User: The target is a carrier domain-containing protein from Alphaproteobacteria.

Target sequence: MKEIVKRSIEELNELLPMQKKLSIEEKTPLVGEKSSLESIDLVNLFVCLEKNLKEKKNHTLTFDEILQNIEHLKTVGSLELFLTKKFENEKK

Starting antibody Fv: VH: QVQLQQPGAELVKPGASVKLSCKASGYTSFFDEMHWVKQRPGRGLEWIGRIDLLTGLTKYNEKFKSKATLTVDKPSSTAYMQLSSLTSEDSAVYYCARLDFFRYRSPWYWGQGTTVTVSS VL: QAVVTQESALTTSPGETVTLTCRSSTGAVTAGGLANWVQEKPDHLFTGLIGGTTNRMPGVPARFSGSLIGNKAALTITGAQTEDEAIYFCALRIGSHTVFGGGTKLTVL

A model of the two together, with the target as the first chain:
């Protein structure tokens, strides 16, 4: 999942102004008080994630699933963990 | 689908404050912005600012930064704009307009506007 | 600060195709500008037409389309009708702010 998240953030950064571009580190904030991302930025990130998960792993992620878990997606690291746990169970 | 309800008119005295409401119905997404727009006759539309309904982040036109305060009450689906230290220059129609990113790149949904009259 | 420029007035006839444009003083309008087109009819009746540069609001007639043409956002009305006589505003996201154009008065004769 780490590579998919990395690629999705790189694609998001292409849409962001220089001062909003994200570093790709586990502690980098996505949602919450230290994040500068707005709703449009998060939607763009999740569109990129949805695309990359489908293309690279044939996994389906919906925006409703993201909404239900938004409190667990505060950082790059927590996003990676969420995706790993989610699709670990779907293999079964 | 989304409808925004605003009171039709507010009559207020110079120097007072007013809190304008904008109630959304028919909507459940978090990925929204609420924008506020001022219209005076012959002066076109002026963007006042926005509040991000997911994050609470606000952005203001510099012209309105000390005039307007944007808040939202999520349980009632109601956005508010408080205008302070009212003068005759604040007499205008004020619109709320909602931008829903859940379906990505949606057009704005407009309220009907509130006419604010500041009487001396 | 950024200025968004529209034609002040355009005249067309029923059945004709007319294109309204929206230019930014800061440079070319891109998809990131999230161009929004809004119709104002008498008595402050505002109707959202187009958002995100190309996305038509539900219920908006198919004759309205949004695009990027050259360095500008554009609203095209294909087969204009008399009820399309209105003022059309565009709004662009420039940096962290939104900027309205001055509006185009469309006359349909």

Each chain is numbered sequentially, with H: and L: marking the binder's heavy and light chains and target residues left unprefixed. All structures and binding effects here are computed, not measured.

In round 1, what does H:Asp52Glu do to predicted affinity?

Advisor: It lowers it sharply. In CDR-H2, H:Asp52 hydrogen-bonds to both the backbone and side chain of Ser39, whereas the variant has no reliable pose. Glutamate keeps the charge, so its extra carbon probably spoils the geometry.

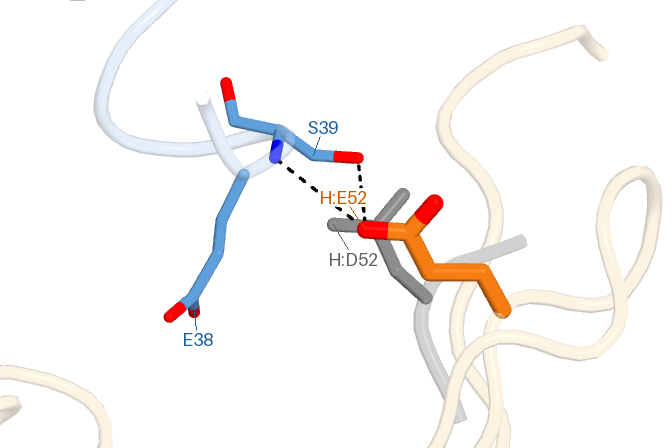
H:Asp52Glu beside Glu38 and Ser39, with the old side chain gray, the new one orange and target residues blue. Each close-up shows one of several predicted models, with close polar atoms joined by dashes; the text follows the consensus of the predictions, so the two can differ.

User: Does H:Ser29Tyr improve predicted binding?

Advisor: No, it is neither better nor worse. This CDR-H1 serine has no stable contact, and tyrosine reaches Leu67 without apparent benefit, so serine stays.

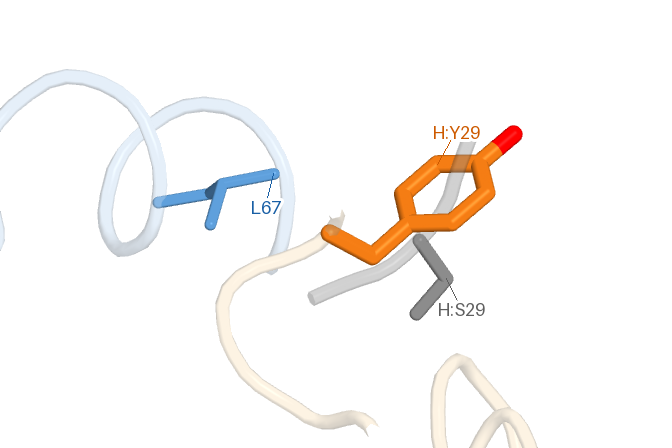
H:Ser29Tyr with Leu67.

User: Does H:Asp52Phe gain or lose modelled affinity?

Advisor: It loses a great deal, and the binder cannot be placed with confidence. Phenylalanine removes a negative charge near Glu38, but its ring cannot supply the hydrogen bonds to Ser39, which seem to matter more.

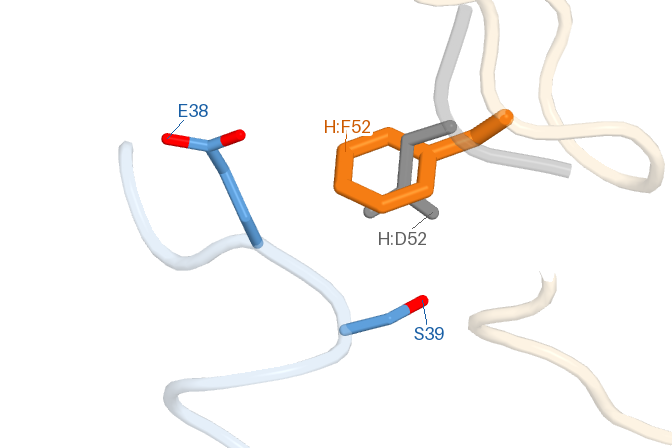
H:Asp52Phe overlaid on the earlier pose, with Glu38 and Ser39.

User: What does H:Glu33Tyr do to expected affinity?

Advisor: It lowers it greatly. H:Glu33 in CDR-H1 lies near the similarly charged Glu38, yet replacing it leaves no dependable pose. The contacts don't explain this, though the ring may be too bulky.

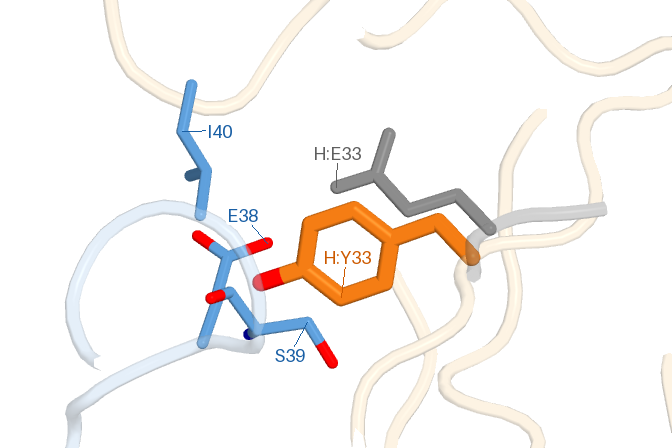
H:Glu33Tyr overlaid on the earlier pose, with Glu38, Ser39 and Ile40.

User: In round 5, is H:Leu57Ile a predicted improvement?

Advisor: Yes, and it becomes the working design. Leucine at this CDR-H2 position only grazes the target loop from Ser35 to Glu38, while isoleucine rests against Glu38. Branching closer to the backbone may suit that surface.

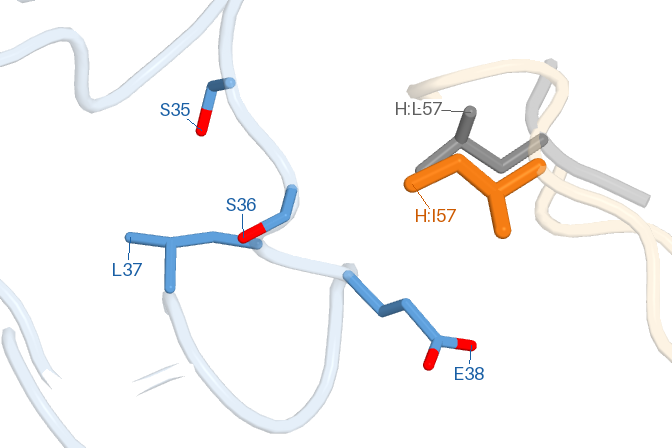
H:Leu57Ile with Ser35, Ser36, Leu37 and Glu38.

User: Explain whether combining H:Thr55Val, H:Ile57Leu and H:Phe101Lys gains or loses computed affinity.

Advisor: It loses heavily, and none is kept. Beforehand, H:Thr55 skims Leu37, Glu38 and Ser39, H:Ile57 meets Glu38, and H:Phe101 in CDR-H3 covers Ser39, Ile40 and Val43. Afterwards, no credible pose emerges. Lysine on that largely hydrophobic patch is a plausible cause, but the variant also removes a hydroxyl and reverses the previous gain, so blame cannot be assigned.

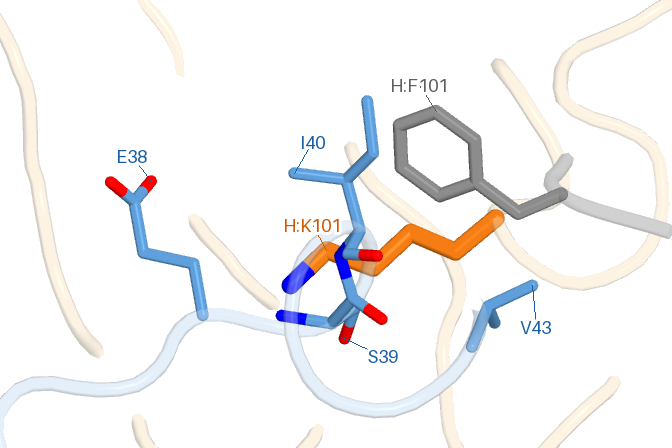
H:Phe101Lys overlaid on the earlier pose, with Glu38, Ser39, Ile40 and Val43.

User: How does H:Arg50Met affect predicted affinity?

Advisor: It lowers it. H:Arg50 in CDR-H2 forms a salt bridge with Glu38, which neutral methionine hardly reaches. H:Lys59 picks up a bridge to Glu38, apparently without making up the loss.

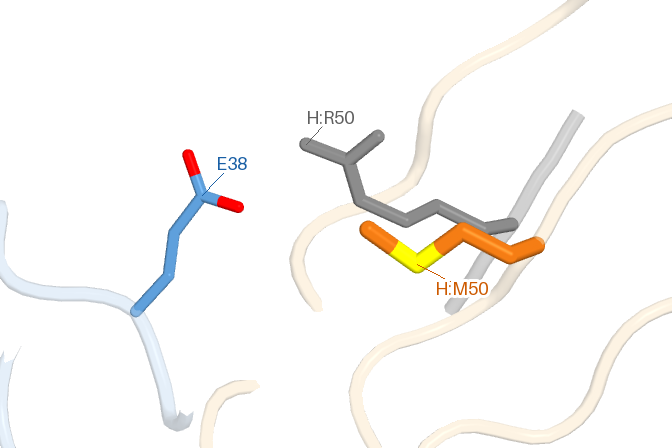
H:Arg50Met with Glu38.

User: Does H:Ser106Gln improve modelled binding?

Advisor: No, it holds steady. Neither side chain at this CDR-H3 position consistently meets the target. H:Ile57 adds a contact with Ser36, but the working design stays as it is.

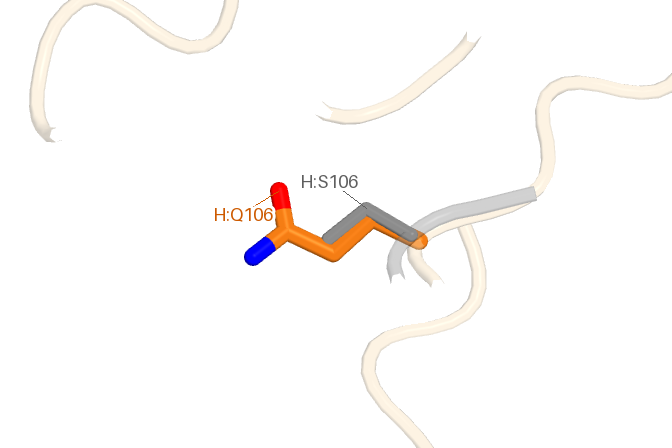
Close-up of H:Ser106Gln.

User: Round 9 combines H:Phe31Met, H:Leu54Phe and L:Gly32Arg. Is affinity expected to rise or fall?

Advisor: It is expected to rise, and all three substitutions carry forward. In CDR-H2, H:Leu54 only brushes Ser39 and Leu42, whereas phenylalanine settles against the hydrophobic Val31, Leu42 and Ile70. In CDR-H1, H:Met31 keeps the old ring's contacts with Ser39, Leu42, Val43 and Phe46, though not Leu67. In CDR-L1, L:Arg32 just reaches Glu14, where glycine has no lasting contact. The new aromatic packing is an appealing explanation, but no variant isolates it.

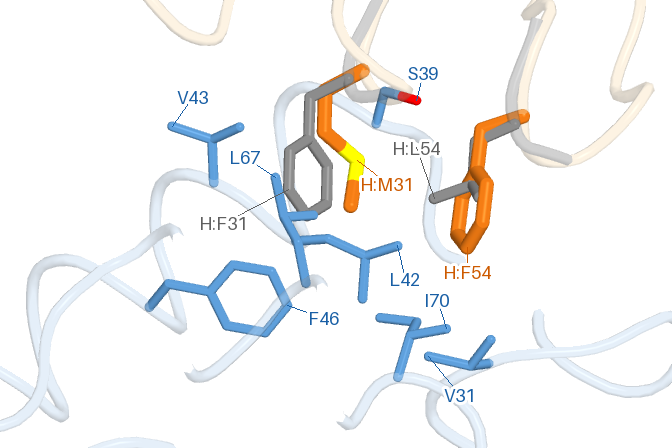
H:Phe31Met and H:Leu54Phe with Val31, Ser39, Leu42, Val43, Phe46, Leu67 and Ile70.

User: What does H:Tyr104Gln do to computed affinity?

Advisor: Nothing meaningful. This CDR-H3 tyrosine has no persistent contact in the working design. Glutamine lies against Val47, which seems to add little, so tyrosine remains.

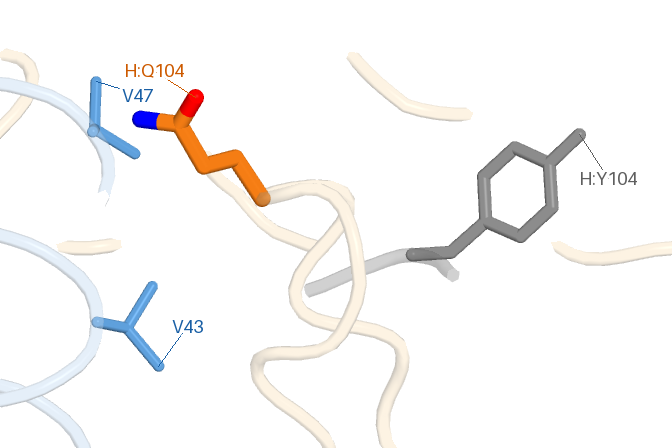
H:Tyr104Gln with Val43 and Val47, the old binder overlaid on the new pose.

User: Is H:Asp32Ala an improvement in predicted binding?

Advisor: Yes, and it joins the working design. Both side chains at this CDR-H1 position merely graze Ser39, and the gains appear in CDR-H3. H:Phe101 contacts Val43, while H:Arg103 forms a salt bridge with Glu50 and leans on Phe63. The effect looks indirect: removing the carboxylate may let that neighbouring loop settle differently.

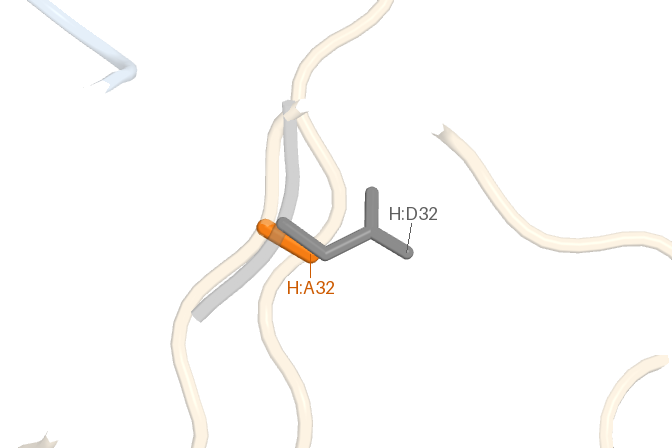
Close-up of H:Asp32Ala.

User: Does a variant with H:Met31Ile, H:Ile57Trp and L:Arg32Val gain or lose modelled affinity?

Advisor: It loses a great deal and is set aside. H:Met31 now touches Ser39, Leu42, Val43 and Leu67, but isoleucine keeps only Ser39 and Leu67. H:Trp57 gives up Glu38 and barely reaches the target's Glu33 and Ser35, and H:Thr55 loses Glu38 too. L:Val32 meets Leu15, as arginine now does, and H:Phe30 gains Ile70. Poorer packing on the helix and around Glu38 may both contribute, but the effects cannot be separated.

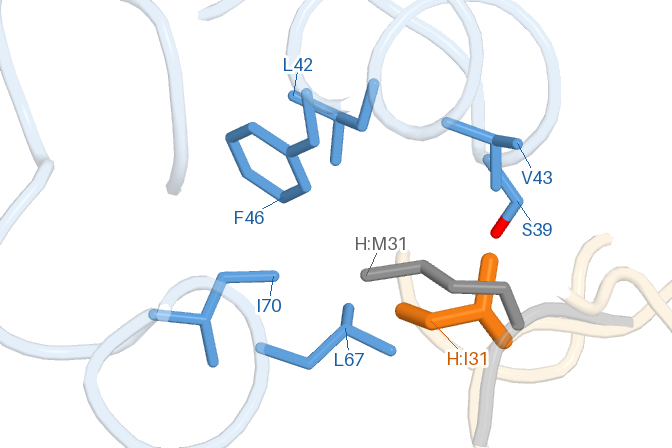
H:Met31Ile with Ser39, Leu42, Val43, Phe46, Leu67 and Ile70.

User: What does H:Asp52Phe do to predicted affinity in the current working design?

Advisor: It again lowers it sharply. Aspartate still hydrogen-bonds to Ser39, and phenylalanine leaves the pose uncertain. The contacts gained elsewhere apparently cannot replace this anchor.

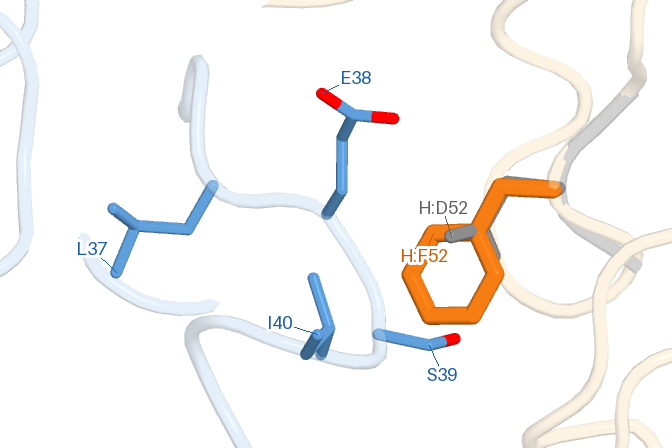
H:Asp52Phe overlaid on the earlier pose, with Leu37, Glu38, Ser39 and Ile40.

User: In round 14, do H:Arg50Tyr, H:Tyr104Asp and L:Leu34Phe together improve computed binding?

Advisor: No, it is about the same, and none is adopted. H:Tyr50 trades the Glu38 salt bridge for a hydrogen bond, H:Asp104 loses the contact tyrosine now makes with Val47, and L:Phe34 in CDR-L1 sits on Ile40 as leucine does. Given the loss with methionine at H:50, Glu38 may need a polar partner, though the other substitutions could mask a cost.

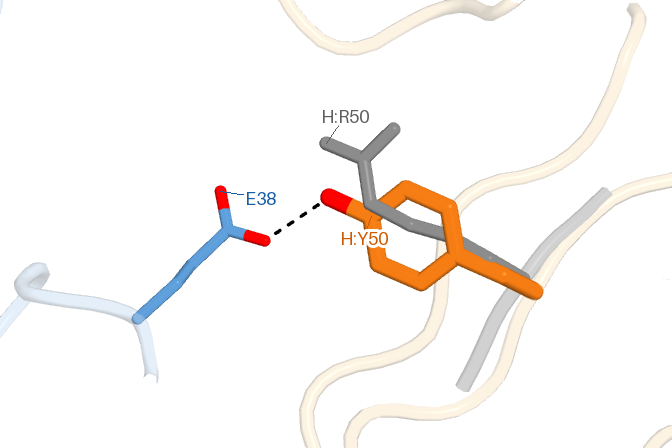
H:Arg50Tyr with Glu38.

User: Explain whether L:Leu34Arg gains or loses expected affinity.

Advisor: Neither; predicted affinity is conserved, and leucine stays. Both residues lie against Ile40, arginine presumably using the hydrocarbon part of its side chain.

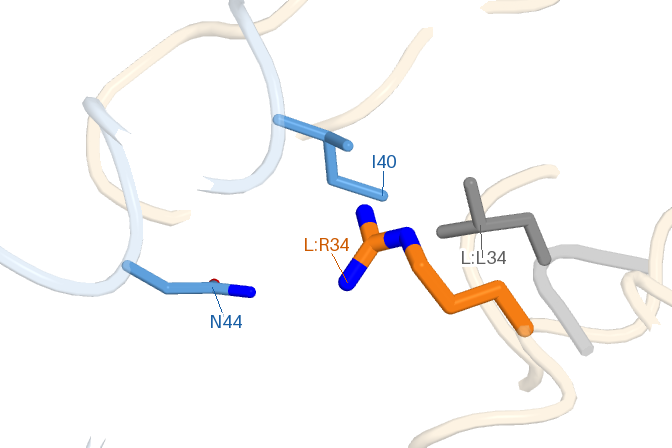
L:Leu34Arg with Ile40 and Asn44.

User: What does H:Arg103Leu do to modelled affinity?

Advisor: Nothing meaningful, so arginine is retained. Leucine gives up the Glu50 salt bridge, keeps Phe63 and adds Phe46 and Val47, while H:Tyr104 gains a hydrogen bond to Glu50. These new contacts plausibly offset the lost charge pair.

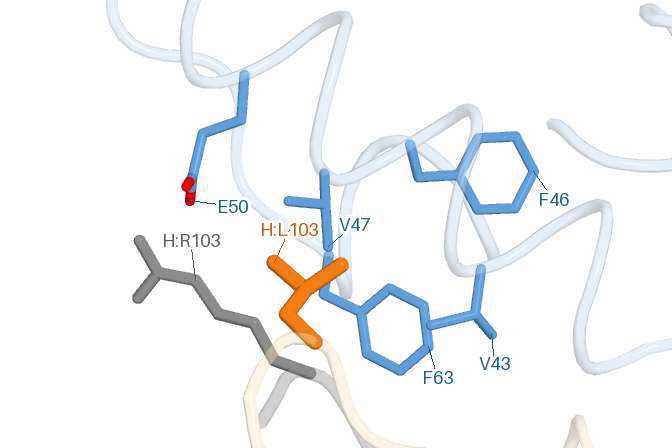
H:Arg103Leu with Val43, Phe46, Val47, Glu50 and Phe63.

User: Which design is best overall?

Advisor: The working design from round 11, which is predicted to bind far better than the start and has a confidently modelled interface. It carries H:Phe31Met, H:Asp32Ala, H:Leu54Phe, H:Leu57Ile and L:Gly32Arg.

Its sequence: VH: QVQLQQPGAELVKPGASVKLSCKASGYTSFMAEMHWVKQRPGRGLEWIGRIDLFTGITKYNEKFKSKATLTVDKPSSTAYMQLSSLTSEDSAVYYCARLDFFRYRSPWYWGQGTTVTVSS VL: QAVVTQESALTTSPGETVTLTCRSSTGAVTARGLANWVQEKPDHLFTGLIGGTTNRMPGVPARFSGSLIGNKAALTITGAQTEDEAIYFCALRIGSHTVFGGGTKLTVL

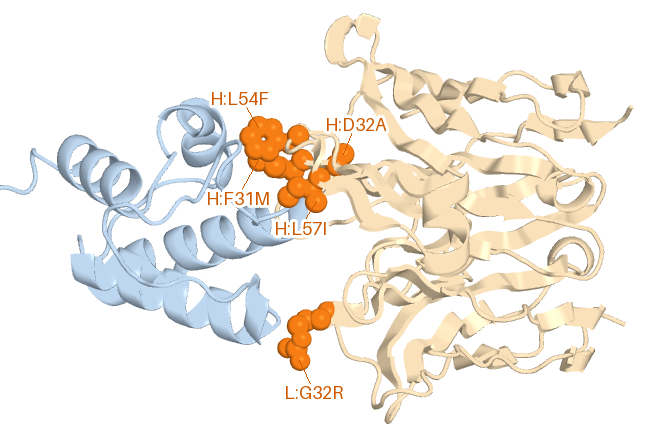
The whole final complex, with the target pale blue, the binder pale orange and side chains that differ from the start as orange spheres.

User: What does this target want from a binder?

Advisor: The predictions favor a precise polar anchor flanked by hydrophobic packing. The anchor is H:Asp52 hydrogen-bonding to Ser39, together with H:Arg50, or possibly another hydrogen-bond donor, facing Glu38. The beta-branched H:Ile57 and H:Thr55 also rest against Glu38.

On the hydrophobic surface, the favored design puts flexible H:Met31 over Leu42, Val43 and Leu67, aromatic H:Phe54 against Val31, Leu42 and Ile70, and aromatic H:Phe101 on Ile40 and Val43, although the evidence for each comes from combined substitutions. Small, neutral alanine is preferred to aspartate at H:32. There is more freedom at H:29, H:103, H:104, H:106 and L:34, where an added contact need not bring a gain.

The predictions argue against lengthening H:Asp52 or making it aromatic, placing tyrosine at H:33, and offering Glu38 a nonpolar partner at H:50. More tentatively, they also disfavor lysine at H:101, isoleucine at H:31 and tryptophan at H:57.